# Changes to a minibinder against a DUF2829 protein

The target is a bacterial DUF2829 domain-containing protein.

Target sequence: MEPQGKVDGCFIQVQQGIGWAIKQLQHGLKVRRRNWNGKGQWLGLQNADGQSMNTLPYVYIVTVDGHRVPWLCSQTDLLSTDWEIATAE

Starting minibinder: SNPPIDPEEFADAVMKILKEELAAAGLSSSELGKFSAEELVRIIRQEFPGLDEDFIRQAVAIILARA

Here is the predicted structure of the unmutated complex.
């Protein structure tokens, strides 16, 4: 883990934006928006594994009822800064 | 579908990240075991804002036990 943002001084570092979220997904972690009030939705990254019909990685969302579907990022999600690790609550 | 991240899964991810950073700095992965618990807690709190303190400390204990 590397320190970030401290040398900027006068600017707020956007640490939990979409870029941070994607980095965590690439590390195998799961993420969610804090604003997703249900807490039962989260994102994961599916790497290509030879068992699925796709050969490229993709981001999926798990819905509150447990269904895994490809994630369609909205403009609101893209610009949000409330991403967090999806931990059990 | 996979469940949300528990402390063991989180610890595994963080260990991988730290080992990659150590390797990038030219250091052995054995240097991971030289961090104190408080150093790891501080690193994780900074890099993953908003995590519960007990969750962080559970993950740190796992990291140090496996390092």
């Amino acid at each position: 883990m590397e320190p970030q943002g401290k040398v900027d001084g006068c600017f707020i570092q956007v640490q939990q934006g979409i870029g941070w979220a994607i980095k965590q997904l690439q590390h195998g972690l799961k993420v969610r928006r804090r604003n997703w009030n249900g807490k039962g939705q989260w994102l994961g990254l599916q790497n290509a594994d030879g068992q699925s019909m796709n050969t490229l990685p993709y981001v999926y969302i798990v819905t509150v009822d447990g269904h895994r579907v490809p994630w369609l990022c909205s403009q609101t999600d893209l610009l949000s800064t409330d991403w967090e690790i999806a931990t059990a609550e | 579908s996979n469940p949300p991240i528990d402390p063991e899964e989180f610890a595994d991810a963080v260990m991988k990240i730290l080992k990659e950073e150590l390797a990038a700095a030219g250091l052995s992965s054995s240097e991971l075991g030289k961090f104190s618990a408080e150093e790891l807690v501080r690193i994780i709190r900074q890099e993953f804002p908003g995590l519960d303190e007990d969750f962080i400390r559970q993950a740190v204990a796992i990291i140090l036990a496996r390092a």

Every structure here is computed, and every binding outcome is inferred from those predictions rather than measured.

## 1. P4A and I17V

In the P4A/I17V mutant, binding is predicted to be weaker than in the starting design, which remains the incumbent. Binder P4, in the N-terminal loop, rests against target W42, A86 and T87. Alanine keeps A86 and T87 but loses the tryptophan. In helix 1, valine meets target H27 as isoleucine did, and the binder shifts on the target. Proline rings pair well with aromatic faces, so losing W42 is a plausible cost, although the two changes are not separated.

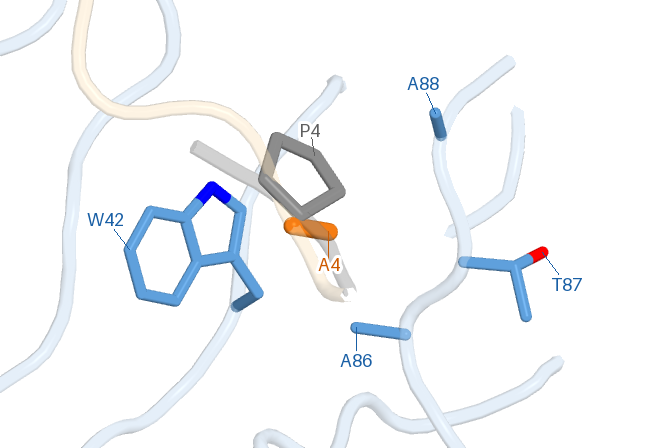
P4A beside target W42, A86, T87 and A88, with the old side chain in gray, the new one in orange and target residues in blue. Dashes in these pictures mark polar contacts in a single prediction; the text counts only contacts that most of the models share.

## 2. I5M and L22I

Predicted affinity with I5M and L22I improves on the incumbent, and both are carried forward. Binder position 5 ties the N-terminal loop to target A86 and A88 through hydrogen bonds between backbones, while its side chain lies against target L29 and K30. Methionine preserves all of this, and its flexible, unbranched chain may fit the surface more easily. Position 22, in helix 1, has no lasting target contact before or after. The contacts do not reveal which change helps.

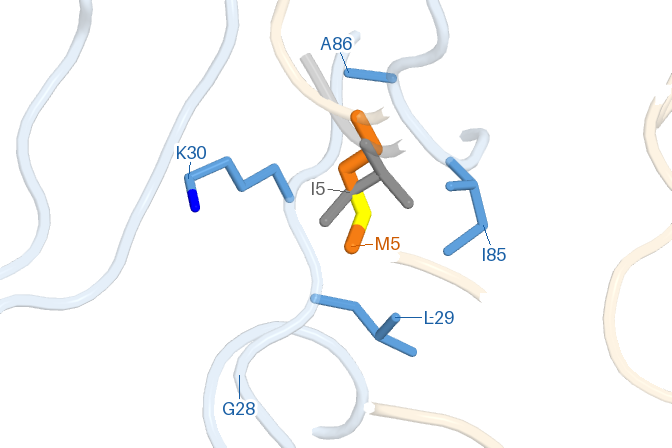
I5M among target G28, L29, K30, I85 and A86.

## 3. F10I, A13G and L27Q

Together, F10I, A13G and L27Q are likely a large setback for modelled binding, and the incumbent stays. In binder helix 1, F10 covers target L29 and I85, and A13 also meets L29. Isoleucine only grazes target L29, I85 and T87, while glycine scarcely reaches target H27 and L29. Binder loop position 27 stays out of contact. Thinner coverage of the nonpolar patch probably outweighs a new hydrogen bond from binder E20 to target H27.

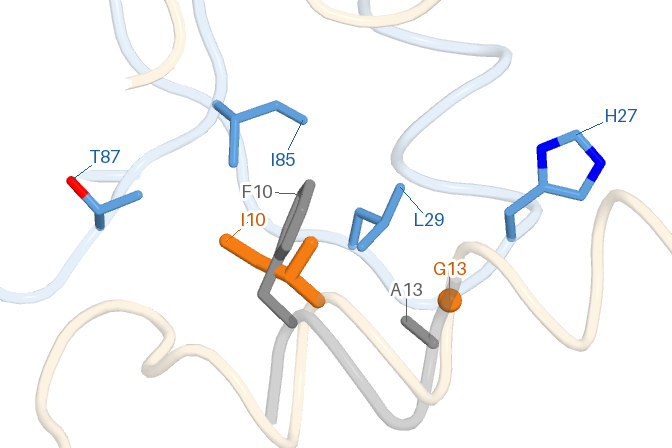
F10I and A13G opposite target H27, L29, I85 and T87.

## 4. M5H and I17T

I'd call M5H with I17T a heavy loser in predicted binding, and neither is kept. In the incumbent, M5 lies against target L29 and K30, and I17 against target H27. The mutant cannot be placed reliably, so its contacts are unknown. Both changes put more polar groups where nonpolar side chains met the target, which may make those sites harder to bury.

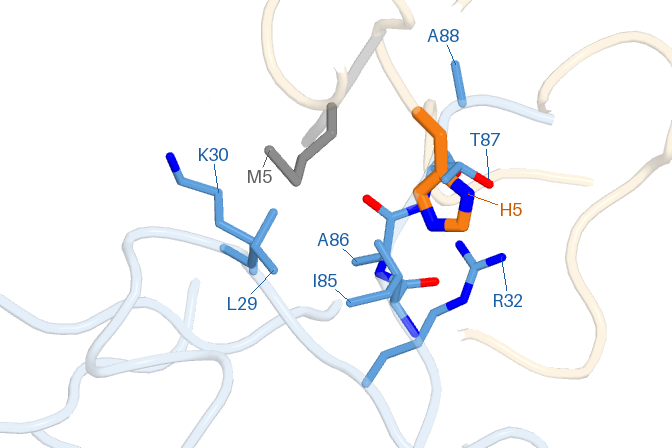
M5H, with the mutant laid onto the earlier design's pose, near target L29, K30, I85 and A86.

## 5. E47K

In the E47K mutant, binding is predicted to be stronger, making it the new incumbent. The glutamate, in binder helix 3, forms a backbone hydrogen bond to target W20, whereas lysine only brushes that residue. Direct contacts therefore do not explain the gain. Reversing the charge may improve longer-range electrostatics, which need no close partner.

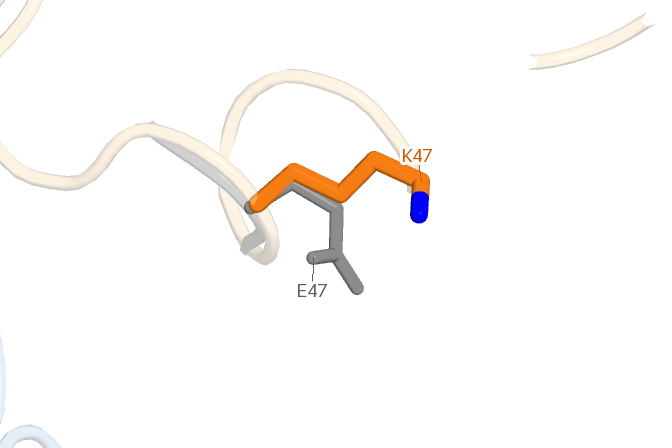
E47K, with no target residue close enough to be drawn.

## 6. K16W and Q46W

Computed affinity with K16W and Q46W declines from the incumbent, which is retained. Neither binder position, 16 in helix 1 or 46 in helix 3, holds a steady contact with the target before or after. Tryptophan offers a broad surface for burial, but here neither ring finds a partner. The contacts give no direct reason for the decline.

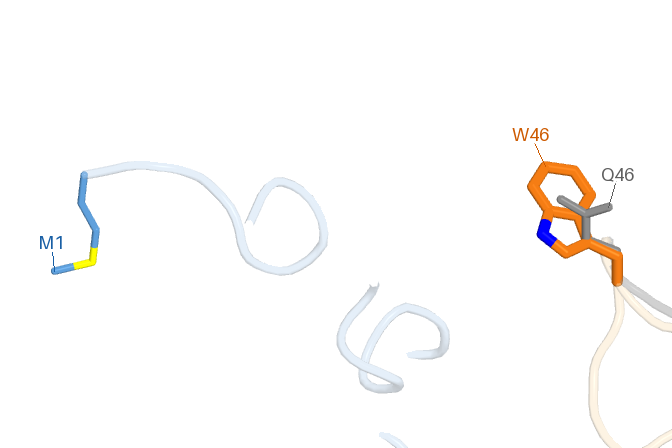
Q46W shown with target M1.

## 7. A13M, Q46M and K47L

The combination of A13M, Q46M and K47L is likely a major setback for predicted binding, and it is dropped. Binder M13 reaches target G28 as well as the L29 that alanine touched. In helix 3, M46 makes a glancing new contact with target V14, and L47 restores the backbone hydrogen bond to target W20.

Against these additions, binder E9 loses its salt bridge with target K30, and the lysine favored in mutant 5 is gone. Either loss could matter, as could the extra bulk at position 13. Added nonpolar contact does not guarantee a better fit.

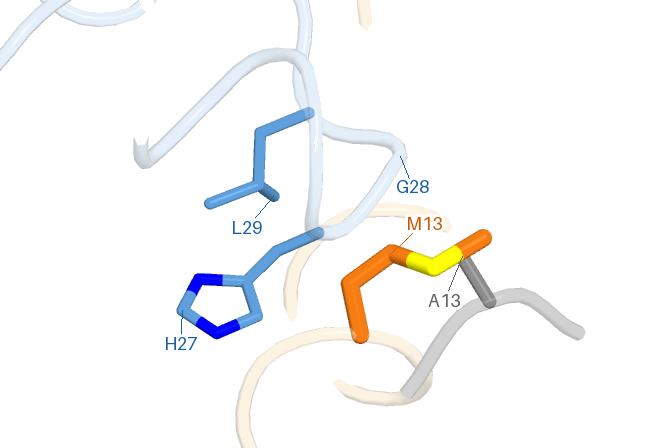
A13M beside target H27, G28 and L29.

## 8. Q46W and F48Y

I'd rate Q46W with F48Y a loser for modelled binding, so the incumbent stands. Binder F48, in the loop after helix 3, sits against target Q24, L29 and I85. Tyrosine retains L29 and I85 but loses Q24, and its hydroxyl gains no hydrogen bond to the target. Binder W46 again has no steady partner, while binder N2 gains a backbone hydrogen bond to target W42. An unpaired hydroxyl beside nonpolar residues could be costly, but Q46W may equally be responsible.

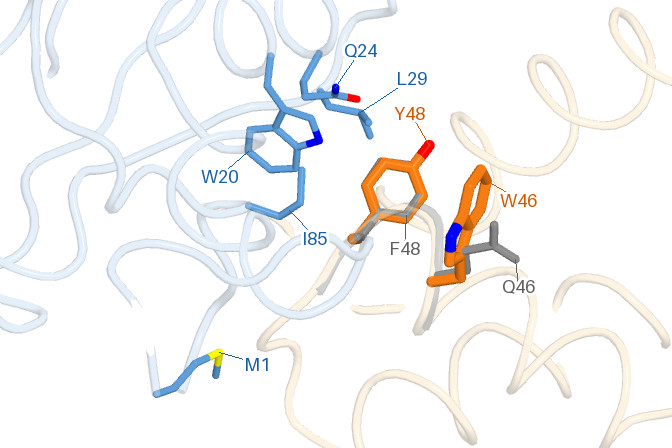
F48Y and Q46W with target M1, W20, Q24, L29 and I85.

## 9. N2D and P4R

In the N2D/P4R mutant, the hold on the target is predicted to be weaker than in the incumbent, and both changes are discarded. Binder N2 lies against target W42 and V62, while aspartate meets target A88 instead. Arginine keeps the proline's contacts with target W42 and A86 through A88, and adds a hydrogen bond to the backbone of target K39. Binder P3 now touches W42 too, but the salt bridge from binder E9 to target K30 disappears. That loss also accompanies mutant 7, suggesting that the bridge is worth preserving.

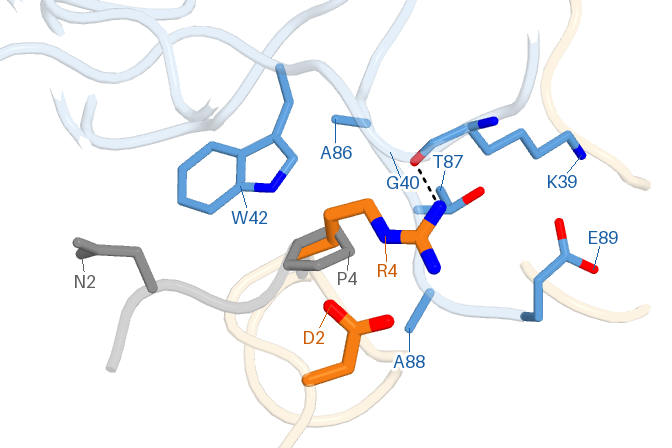
P4R and N2D near target K39, W42, A86, T87 and A88.

## 10. P3S, K16W and Q46W

Predicted affinity with P3S, K16W and Q46W improves on the incumbent, and all three are carried forward. Serine keeps the proline's backbone hydrogen bond to target K30, and the tryptophans still lack steady target contacts. The new interactions arise next to the serine: binder S1 gains hydrogen bonding to target K30, including through its backbone, and binder N2 bonds to the backbone of target G66.

Mutant 6 puts the same tryptophans on the same parent and loses, so P3S makes the difference. Removing proline's constraint on the backbone may let the neighboring residues reach their partners.

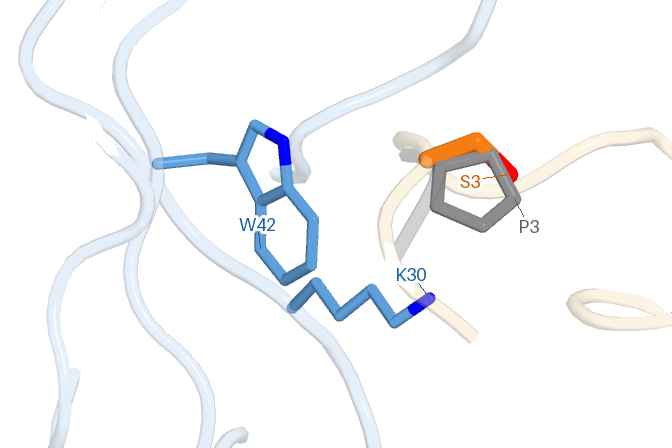
P3S beside target K30 and W42.

## 11. A23I and F55I

A23I with F55I is likely a severe setback for computed binding, and the incumbent is kept. Binder position 23, in helix 1, has no steady partner in either form. In helix 4, isoleucine at 55 still touches target T87, as phenylalanine did. The binder shifts, however: its F48 gains contact with target W20, while its S1 and S3 lose their hydrogen bonds to target K30. Either change might alter how the helices sit and so unsettle the distant N-terminal loop.

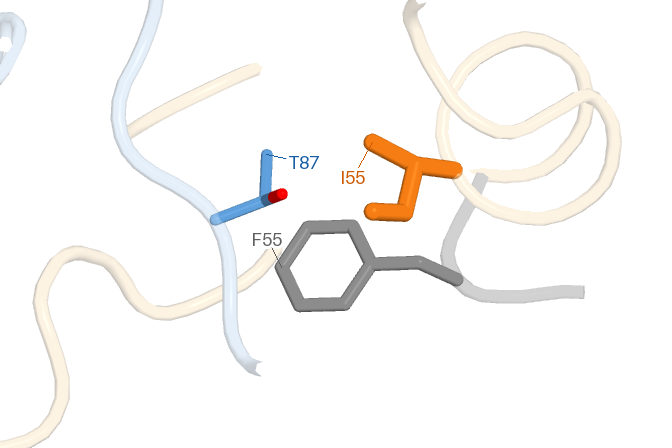
F55I next to target T87.

## 12. F48Y and R66K

I'd call F48Y with R66K neutral for predicted binding, and the incumbent is unchanged. Tyrosine again keeps the phenylalanine's contacts with target L29 and I85 and gives up Q24. Binder position 66, in helix 4, stays positively charged and out of contact. Either aromatic ring appears acceptable at position 48 in this setting.

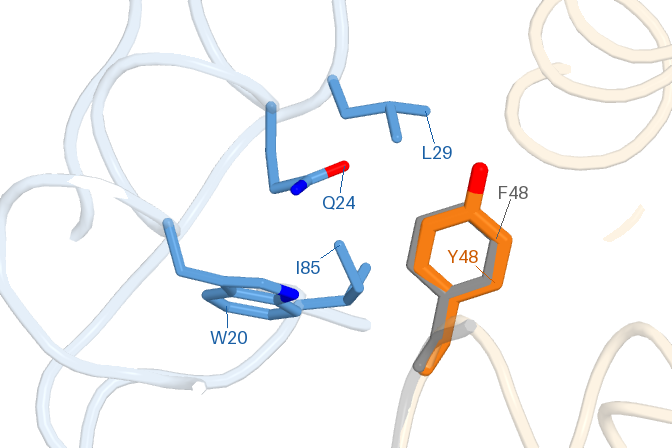
F48Y among target W20, Q24, L29 and I85.

## 13. F10I

In the F10I mutant, binding is predicted to be far weaker than in the incumbent, and the change is rejected. Binder F10 spans target L29 and I85; with isoleucine, no dependable bound arrangement emerges. This isolates one change from mutant 3 and shows that it can do great harm alone. Both residues are hydrophobic, so size and shape probably matter: a shorter, branched chain may neither reach the target nor support the binder's core as the flat ring does.

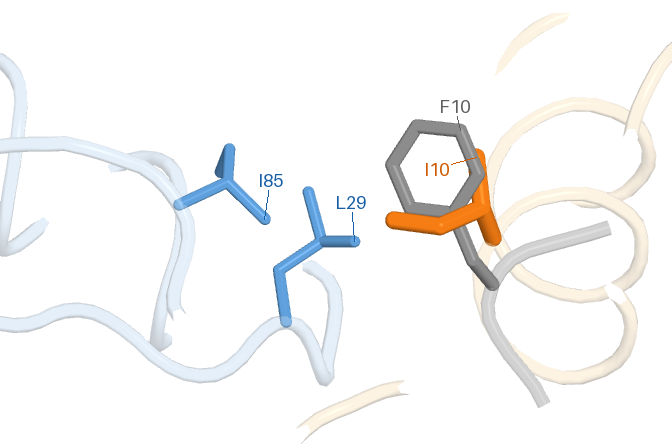
F10I opposite target L29 and I85.

## 14. N2S and S3G

Expected affinity with N2S and S3G shows no real departure from the incumbent, which stays. Binder N2 forms hydrogen bonds with target R68 and the backbone of target G66. Serine gives these up and only skims target K30 and W42. Glycine at 3 preserves the backbone bond to target K30, which requires no side chain. The asparagine's bonds seem dispensable, unless the glycine compensates for their loss.

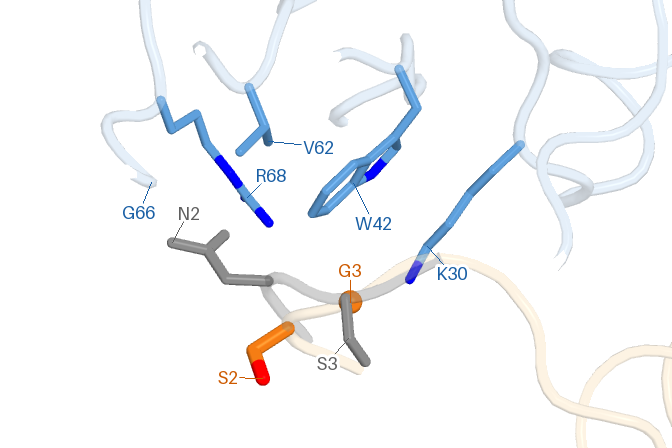
N2S and S3G with target K30, W42, V62, G66 and R68.

## 15. A13G and F48Y

A13G with F48Y is likely an improvement in predicted binding, and the pair enters the incumbent. Glycine trades alanine's contact with target L29 for a light touch on H27 and L29, and the binder settles into a different position. Binder Y48 now lies against target W20, Q24 and I85, leaving L29, and forms a hydrogen bond to Q24.

Elsewhere, binder M5 gains target I85, binder L18 reaches target F11, and binder E20 bonds to target H27. In exchange, binder S1 loses a hydrogen bond to target K30, M5 loses its backbone bond to target A88, and binder F10 leaves target L29.

Tyrosine finds no bond to Q24 in mutants 8 and 12, while the E20 bond also appears with glycine in mutant 3. Removing the methyl group at 13 may therefore permit an arrangement that suits tyrosine, although neither change is tested alone.

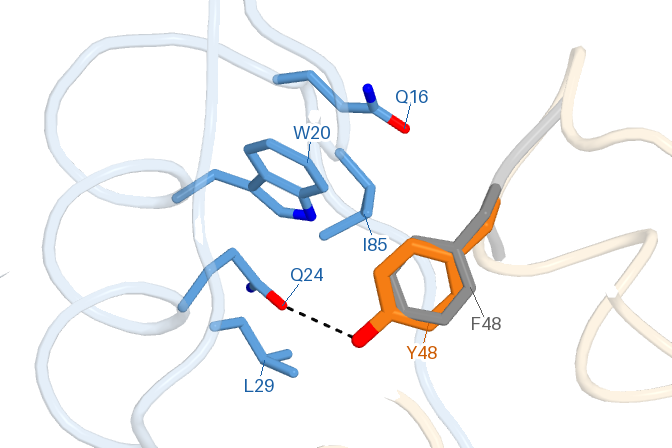
F48Y, with the old binder laid onto the new pose, near target Q16, W20, Q24, L29 and I85.

## 16. P4M, L18Q and E39D

I'd judge P4M, L18Q and E39D a loser by a wide margin in predicted binding, and none is kept. In the incumbent, P4 rests on target W42, T87 and A88, L18 in helix 1 meets target F11, and E39 in helix 3 lies near the like charge of target E2. The mutant's placement is too uncertain to assign contacts. Losing the proline ring or presenting a polar amide to F11 could each hurt, and the shorter acid's effect cannot be separated from theirs.

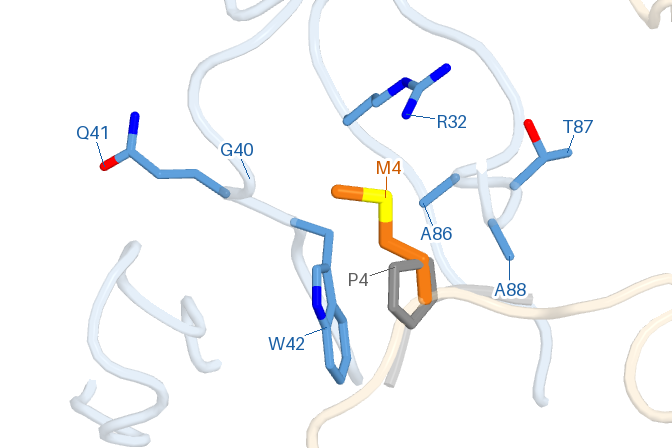
P4M near target R32, W42, A86, T87 and A88.

## 17. S3W and Y48K

In the S3W/Y48K mutant, binding is modelled as far weaker, and the incumbent remains. Before the changes, binder S3 bonds through its backbone to target K30, and binder Y48 engages target W20, Q24 and I85. Afterward, no trustworthy complex is predicted. Lysine replaces an aromatic face with a charge on a largely nonpolar patch, and tryptophan may crowd the N-terminal loop. Either could account for the result.

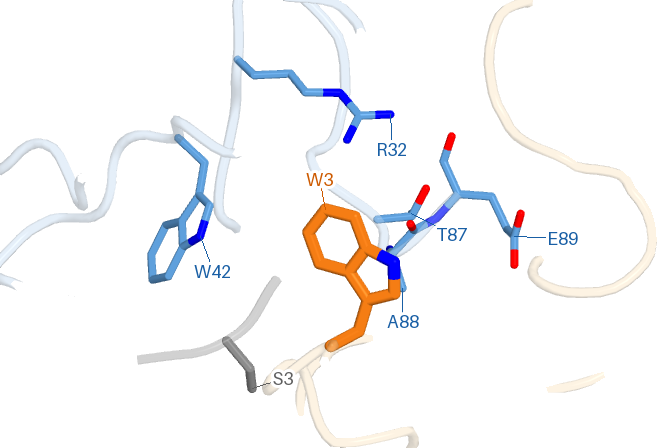
S3W, with the mutant laid onto the earlier design's pose, near target R32, W42, T87, A88 and E89.

## 18. S3E

Predicted affinity with S3E is about level with the incumbent, so serine stays. Glutamate maintains the same backbone hydrogen bond to target K30, and its charge adds no salt bridge. Together with the glycine in mutant 14, this suggests that binder position 3 contributes mainly through its backbone.

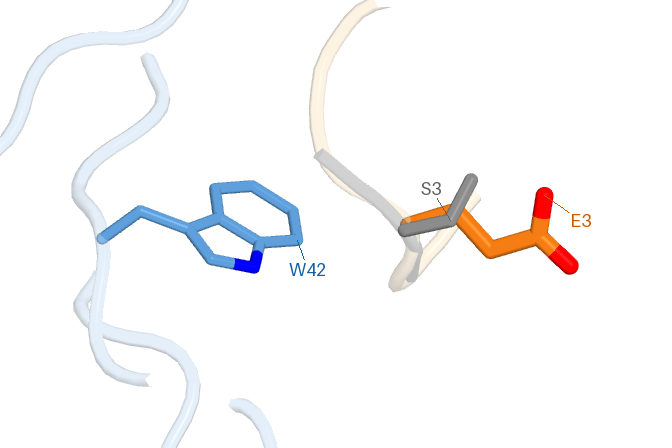
S3E beside target W42.

## The resulting design

The best design overall is mutant 15, which carries P3S, I5M, A13G, K16W, L22I, Q46W, E47K and F48Y. It is predicted to bind far better than the start, and its interface is modelled with confidence.

Final sequence: SNSPMDPEEFADGVMWILKEEIAAAGLSSSELGKFSAEELVRIIRWKYPGLDEDFIRQAVAIILARA

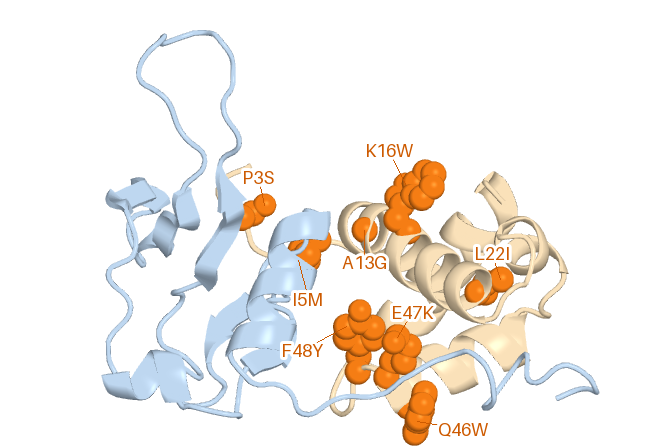
The whole final complex, with the target in pale blue, the binder in pale orange and side chains that differ from the start as orange spheres.

## What this target wants from a binder

The predictions favor nonpolar coverage of target L29 and I85, with methionine at binder position 5, phenylalanine at 10 and an aromatic ring at 48. The evidence for F10 is the most direct. Tyrosine at 48 does best alongside glycine at 13, where it bonds to target Q24.

In the N-terminal loop, they favor proline at 4 against target W42, and backbone hydrogen bonds from positions 3 and 5 to target K30 and A86, respectively. Serine does better than proline at 3, where glutamate and glycine also appear acceptable. Lysine is preferred to glutamate at 47.

The best model also keeps binder E9 paired with target K30, binder I17 against target H27, and binder F55 against target T87. Binder E20 forms a salt bridge with target K23, and binder L18, I22, F35, I43 and W46 form a hydrophobic cluster around target F11. Their individual contributions are untested, and I22 and W46 have no steady target contact when first introduced.

The predictions argue most clearly against isoleucine at binder position 10. With less certainty, because the changes come in combinations, they disfavor polar replacements at 5, 17 and 18, loss of P4 or F55, large hydrophobic side chains at 3 or 13, and lysine at 48.